The target is the crossover junction endodeoxyribonuclease RuvC from Gammaproteobacteria.

Target sequence: MAIILGIDPGSRITGYGVIRQQGRQLIYLGSGCIRTQADDLPTRLQRIYAGVTEIITQYRPDSFAIEQVFMAKNADSALKLGQARGVAILAAVNNQLPVFEYVARQVKQPFVGTGAAEKKQVQHMLFSY

Starting binder: MFSKEEAREMAIFLARSLLAVIEEKTTELTISIPDEDGNTVYYRYRGDGSNNPENIDVEEIEQ

A model of the two together, with the target as the first chain:
Amino acid sequence: MAIILGIDPGSRITGYGVIRQQGRQLIYLGSGCIRTQADDLPTRLQRIYAGVTEIITQYRPDSFAIEQVFMAKNADSALKLGQARGVAILAAVNNQLPVFEYVARQVKQPFVGTGAAEKKQVQHMLFSY
Amino acid sequence: MFSKEEAREMAIFLARSLLAVIEEKTTELTISIPDEDGNTVYYRYRGDGSNNPENIDVEEIEQ
């Protein structure tokens, strides 16, 4: 039985989902996003690091999975996204989690839940900054 | 909790996350997601055994 934290990185919105694996069953434990409203990138990166660290502390996952970036748009956007990915990975490494990277299709739709619990998690993280 | 579309997208995202972590080849997974009414919605992932998370899809099932 394993708990896995998945991260969908973004410089302004970083999404996450947490599951428990029981054989062939994946049980949803929680999800949300880390929204950054800071004007400057360094502060946004700090918020991503702190937010991912808080999620790890809350759910105590055994593994960390994160989406690899496709170079789809322009160099500036790709660089900022890479920085956000790096900070999320650093949070996992600093908490001794094994990191797994994967490639996914660039079609994105919001996966952030709109339930009360997920909204509280998101609002808490935002207000913590 | 989740609208119908959000629940499906979450199930896909969670399945991808698992497929990135596991070493054993997996051709079928069941994913449970809470819906906005507090019930549980179930999705099935069927794969070709590659564990490739790139372009996976799921279908809603009853369980």

Every structure and binding effect described here is a computer prediction rather than a measurement.

## Round 1: binder position 9

Problem: Would E9->A be expected to make the binder better?

Solution: Probably not; it looks far worse. In the first helix, binder E9 only grazes target Q109 and P110, yet with alanine the model cannot place the binder confidently. Such faint contacts do not explain the drop. The starting design remains the running best.

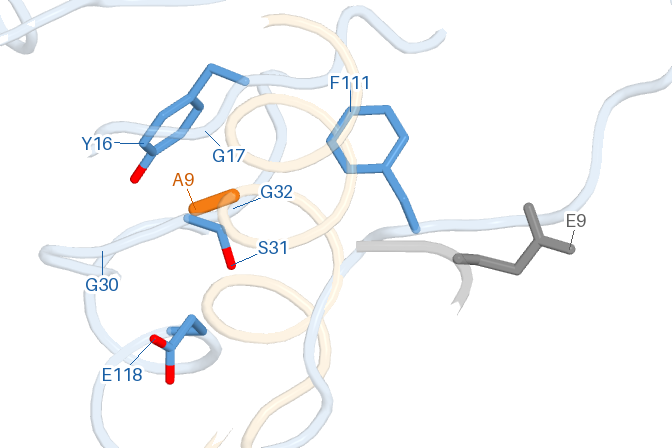
E9->A overlaid on the earlier pose near target Y16, F111 and E118, with the old side chain gray, the new one orange and target residues blue. Dashes in these pictures mark polar contacts in a single prediction; the discussion ignores those that don't recur across predictions.

## Round 2: binder position 20

Problem: Up, down or flat: what does A20->E do to predicted binding?

Solution: Down, by a wide margin. Binder A20, on the same helix, rests against target Y102, and glutamate leaves no reliable pose. A longer, charged side chain probably fits poorly where a methyl group meets an aromatic ring. The edit is dropped.

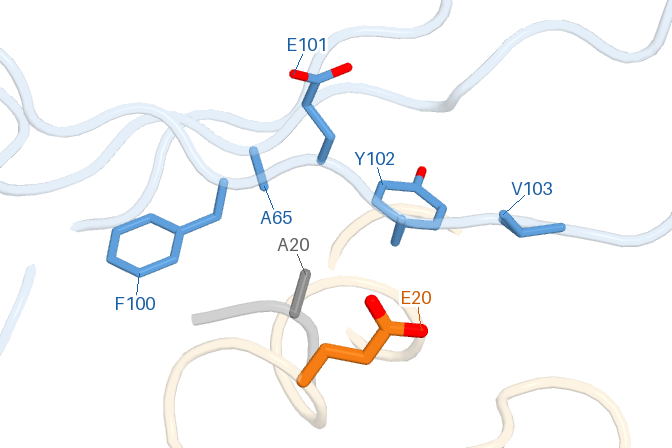
A20->E overlaid on the earlier pose, with target F100, E101 and Y102.

## Round 3: binder positions 16, 22 and 34

Problem: Consider R16->K + I22->E + P34->A. Does it raise, lower or preserve predicted binding?

Solution: Lowers it sharply. Beforehand, the binder's helical R16 lies against target Y102 and A104, its loop residue I22 brushes target Q21, and its strand residue P34 sits on target Y28. Afterwards, no dependable complex emerges. Packing on either tyrosine could suffer, but the blame cannot be assigned to one edit. None is kept.

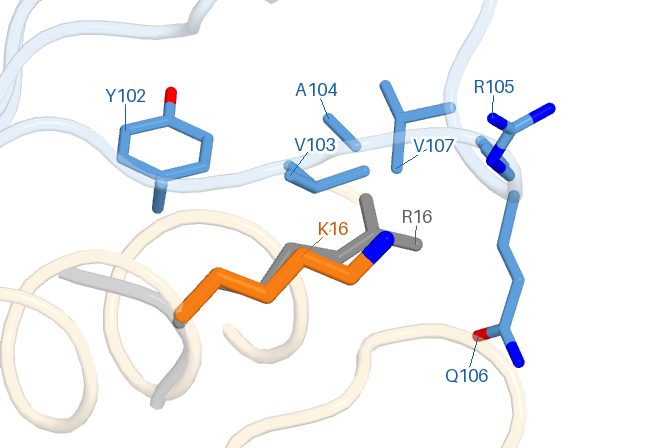
R16->K beside target Y102, A104 and R105.

## Round 4: binder position 20

Problem: Would A20->N be expected to improve the binder?

Solution: Probably not; it looks much worse. Where alanine meets target Y102, asparagine leaves the binder's placement uncertain. Since a neutral amide fares badly as well as glutamate, charge alone is an unlikely explanation. The site seems to prefer something small and nonpolar, and A20 stays.

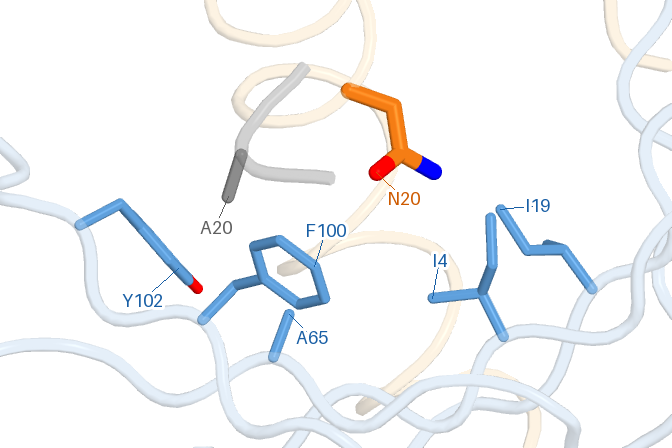
A20->N overlaid on the earlier pose, with target A65, F100 and Y102.

## Round 5: binder position 13

Problem: Does F13->N send predicted binding up, down or leave it flat?

Solution: Far down. Binder F13 reaches from the helix to target G6, I7, D8, Y16 and F111, while the asparagine variant has no trustworthy pose. Glycine leaves room on a strand's surface that a flat ring can cover, and a short polar group probably cannot fill it. F13 is retained.

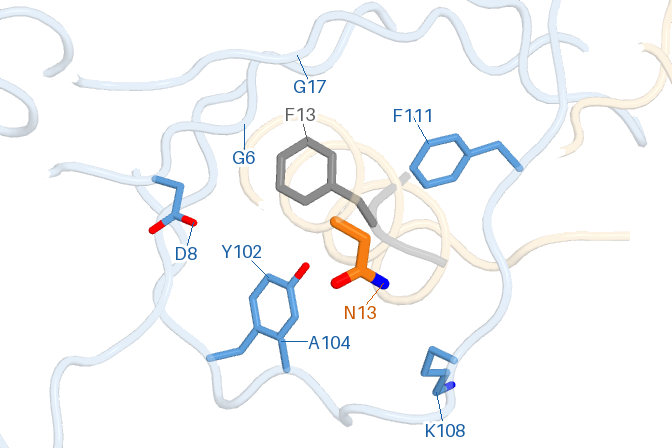
F13->N among target G6, D8, G17 and F111.

## Round 6: binder position 56

Problem: Consider I56->V. Is binding expected to rise, fall or hold?

Solution: It rises in the prediction. The edit removes one carbon from a binder loop residue that has no stable contact with the target in either form. The contacts do not explain the gain, though an effect on the binder's own loop is possible. This variant becomes the running best.

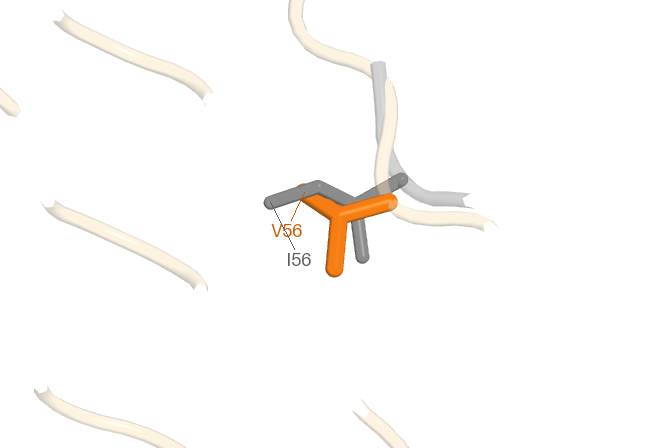
I56->V, with no target residue close enough to be drawn.

## Round 7: binder position 16

Problem: Would R16->N make for a better binder in the model?

Solution: Probably not; it looks far worse. Asparagine keeps arginine's contacts with target Y102 and A104 and adds target R105, but the binder shifts. Binder E5, E9 and L14 pick up target M125, V122 and Y28 respectively, while binder F13 leaves target F111 and binder P53 leaves target Y102. Arginine's long side chain may help hold the original arrangement, and the new contacts apparently do not compensate. The edit is discarded.

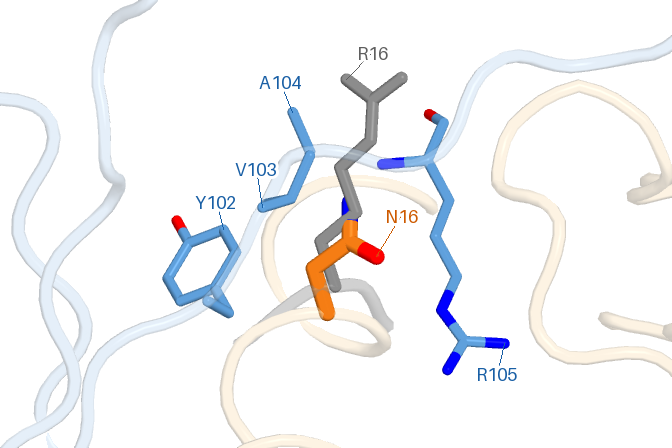
R16->N with target Y102, A104 and R105, the old binder overlaid on the new pose.

## Round 8: binder position 16

Problem: Up, down or flat: how does R16->W affect modelled binding?

Solution: Steeply down. Tryptophan still lies against target Y102 and A104, and binder F13 now reaches that tyrosine too, but binder P53 again loses it. With both a small amide and a large ring doing poorly, the site may depend on arginine's combination of reach, flexibility and charge. R16 stays.

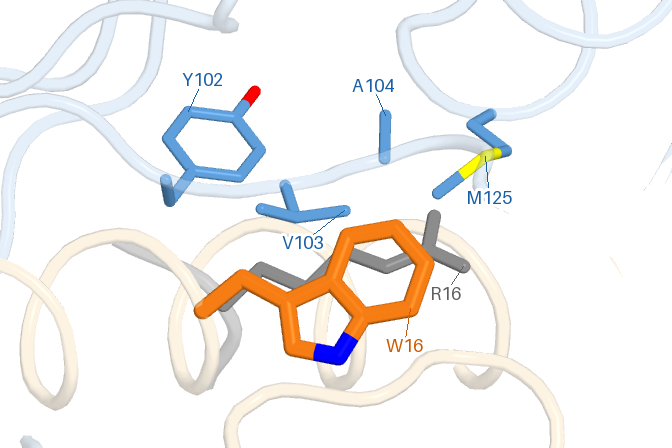
R16->W with target Y102, V103 and A104, the old binder overlaid on the new pose.

## Round 9: binder position 34

Problem: Consider P34->R. Does it raise, lower or preserve computed binding?

Solution: Lowers it greatly. Proline, in the binder's first strand, nestles against target Y28, whereas arginine makes no lasting target contact. Proline rings pack well on aromatic faces and also restrain the backbone, so either role may be missed. That would fit round 3, although P34->A is not tested alone there. The running best is unchanged.

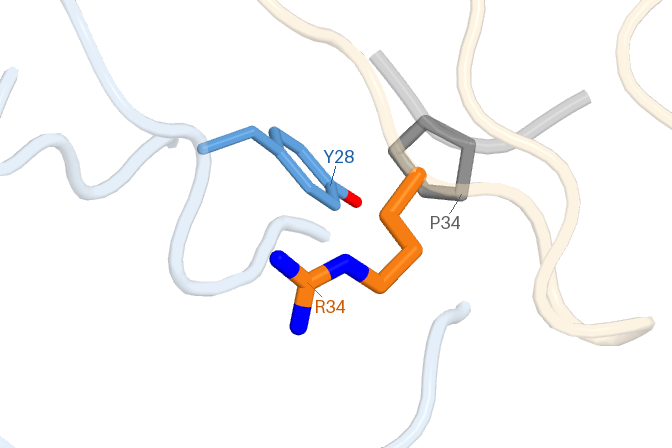
P34->R near target Y28, the old binder overlaid on the new pose.

## Round 10: binder position 46

Problem: Would R46->E be predicted to improve the binder?

Solution: Probably not; it looks about the same. This position is on the binder's second strand, and neither side chain steadily engages the target. That probably explains why even a charge reversal is tolerated. The edit is not carried forward.

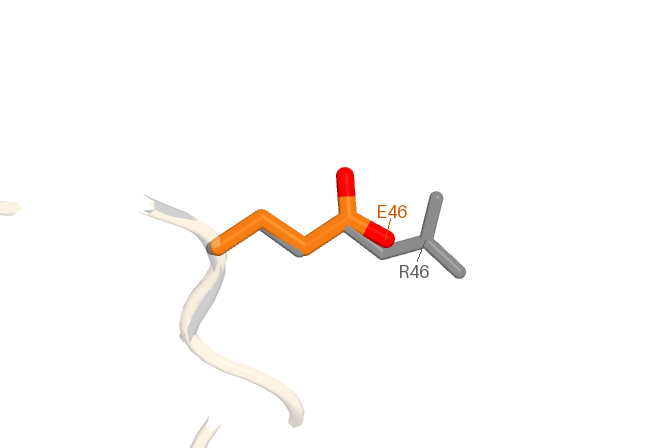
R46->E, the old binder overlaid on the new pose, with no target residue near enough to show.

## Round 11: binder position 2

Problem: Is predicted binding up, down or flat with F2->L?

Solution: Roughly flat. In the loop at the start of the binder, leucine leans on target Y28 as phenylalanine does, suggesting that a nonaromatic hydrophobic side chain is enough. Binder F13 loses its contact with target F111 at no evident cost. F2 remains in the running best.

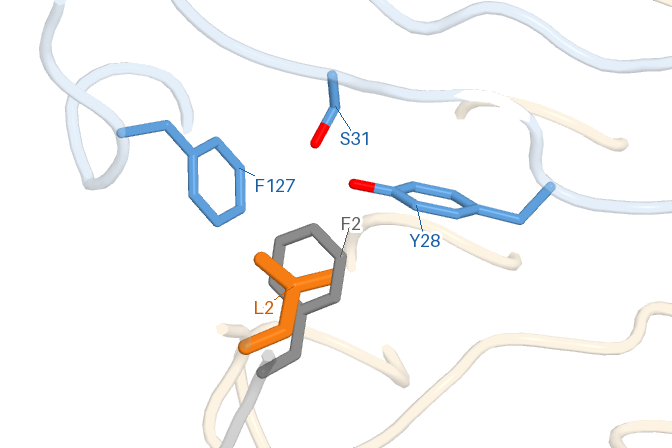
F2->L with target Y28, S31 and F127, the old binder overlaid on the new pose.

## Round 12: binder position 14

Problem: Consider L14->M. Does the model expect stronger, weaker or similar binding?

Solution: Stronger. From the helix, leucine touches target G17 and I19. Methionine gives up G17, keeps I19 and extends to target L26, I27 and Y28, while binder I33 loses its packing on that tyrosine. An unbranched, flexible side chain plausibly follows this largely hydrophobic surface across two strands better than leucine can. L14->M joins I56->V in the running best.

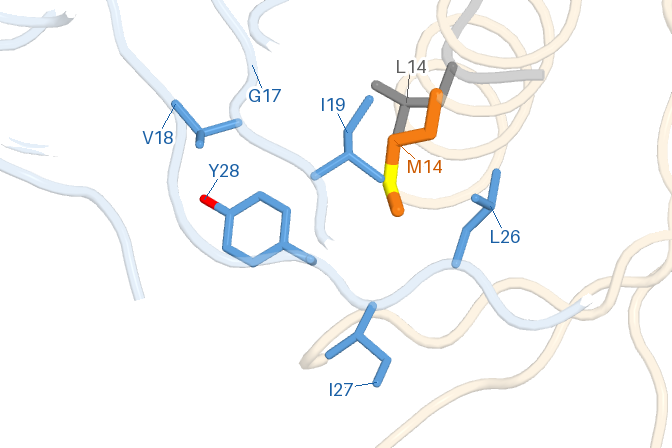
L14->M against target G17, I19, L26, I27 and Y28.

## Round 13: binder position 9

Problem: Would E9->R be expected to give a better binder?

Solution: Probably not; it looks essentially unchanged. In the running best, binder E9 has no persistent target contact. Arginine reaches target Q109 without a clear benefit. Both long, charged residues are tolerated while alanine fares badly in round 1, so length or polarity may matter more than the sign of the charge. The edit is set aside.

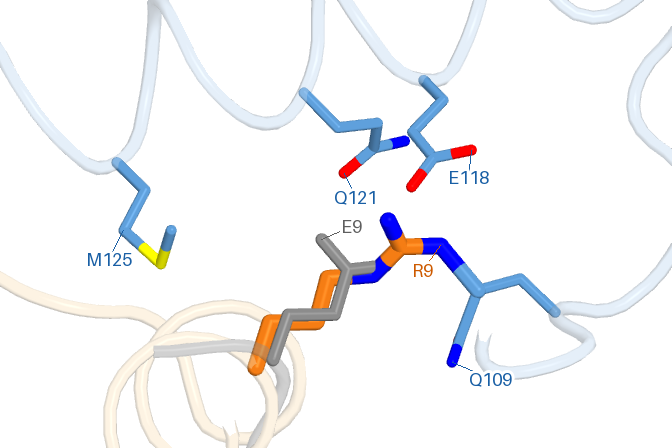
E9->R near target Q109, E118, Q121 and M125.

## Round 14: binder position 17

Problem: Up, down or flat: where does S17->A take predicted binding?

Solution: About flat. The binder's helical S17 lightly touches target I4, G6, I19, A65 and Y102, and alanine keeps all of these except Y102. The hydroxyl appears to add little, with either small residue fitting here. S17 is kept.

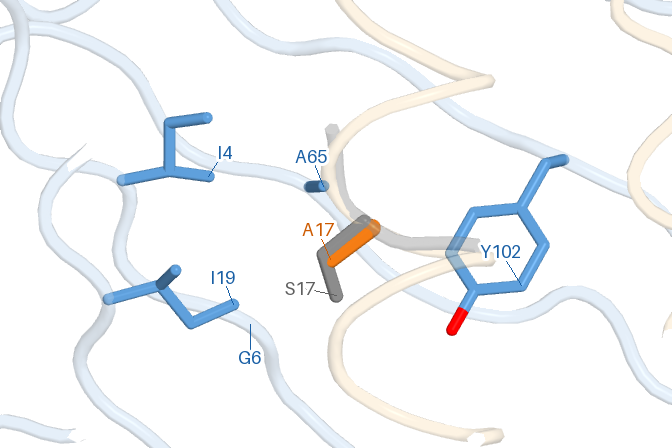
S17->A among target I4, G6, I19, A65 and Y102.

## Round 15: binder position 15

Problem: Consider A15->D. Does it raise, lower or preserve modelled binding?

Solution: Lowers it severely. Binder A15 only skims target L26, yet with aspartate no convincing pose is found. The edit puts a charge near a hydrophobic side chain and introduces a poor helix former, and either could be responsible. It is dropped.

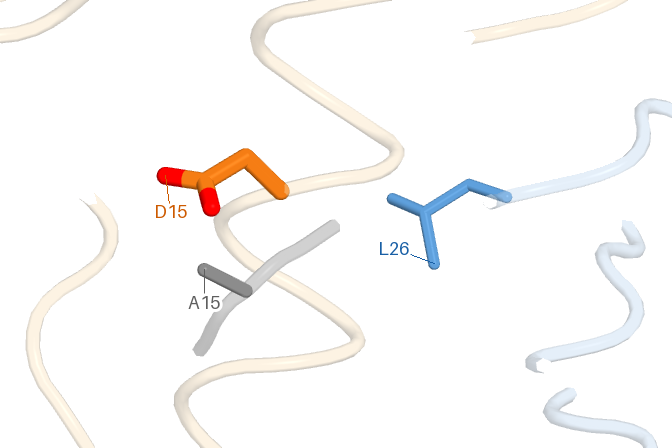
A15->D beside target L26.

## Round 16: binder positions 9, 18 and 33

Problem: Would E9->R + L18->Y + I33->V be expected to make the binder better?

Solution: Probably, yes. Binder position 9 has no steady target contact before or after. On the helix, tyrosine takes over leucine's contacts with target I4, Q21 and L26. On the strand, valine grazes target Y28 as isoleucine does, and nearby binder L29 regains packing on target L26. The larger ring at 18 may cover its site more fully, but the contacts do not settle this. E9->R alone makes little difference in round 13, and the other edits are not tested separately, so the credit belongs to the combination. All are carried forward.

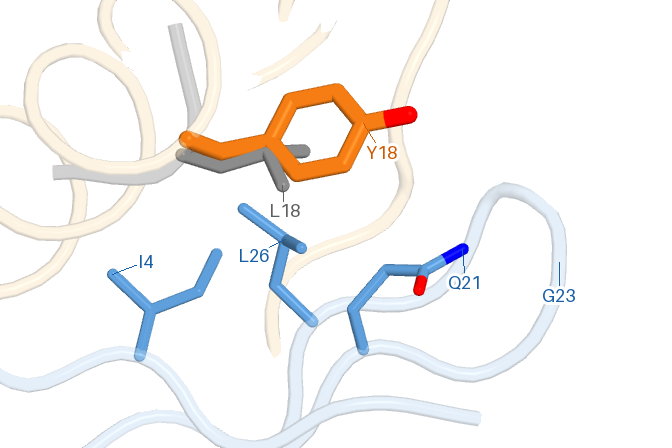
L18->Y with target I4, Q21, G23 and L26.

## What this target wants

The best design overall carries E9->R + L14->M + L18->Y + I33->V + I56->V. It is predicted to bind far better than the start, with a confidently modelled interface.

Final binder: MFSKEEARRMAIFMARSYLAVIEEKTTELTISVPDEDGNTVYYRYRGDGSNNPENVDVEEIEQ

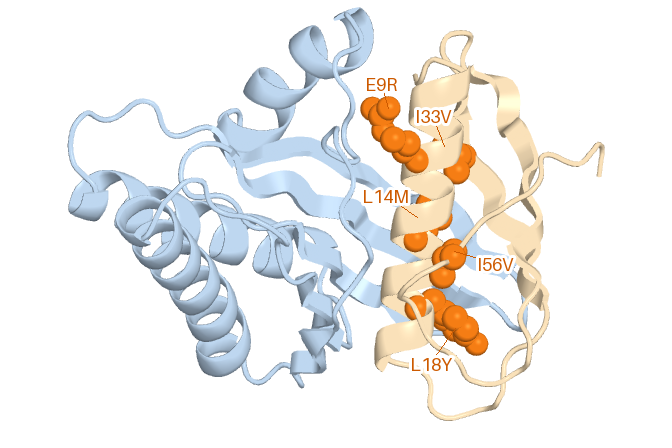
The whole final complex, with the target pale blue, the binder pale orange and side chains that differ from the start as orange spheres.

The predictions favor a helix that lays hydrophobic side chains across the target's strands. Binder F13 supplies a ring over target G6 and I7, and M14 a flexible chain spanning target I19 and L26 to Y28. Binder Y18 covers target I4, Q21 and L26, while the unvaried V21 meets target I4, S63 and F100. Alongside, binder T30 and S32 form backbone hydrogen bonds with target R24, L26 and Y28, flanked by hydrophobic binder L29 and I31.

Two target tyrosines gather much of the remaining packing. Target Y102 is met by binder R16, A20 and P53, with arginine preferred at 16 and small, nonpolar alanine at 20. Target Y28 is met by binder F2, M10 and P34, with proline preferred at 34 and leucine acceptable at 2.

The modelled outcomes argue against polar or charged replacements at binder positions 13, 15 and 20, against replacing R16 or P34, and against alanine at 9. They tolerate either serine or alanine at 17 and either charge at 9 or 46, and they favor valine at 56 for reasons the contacts do not reveal.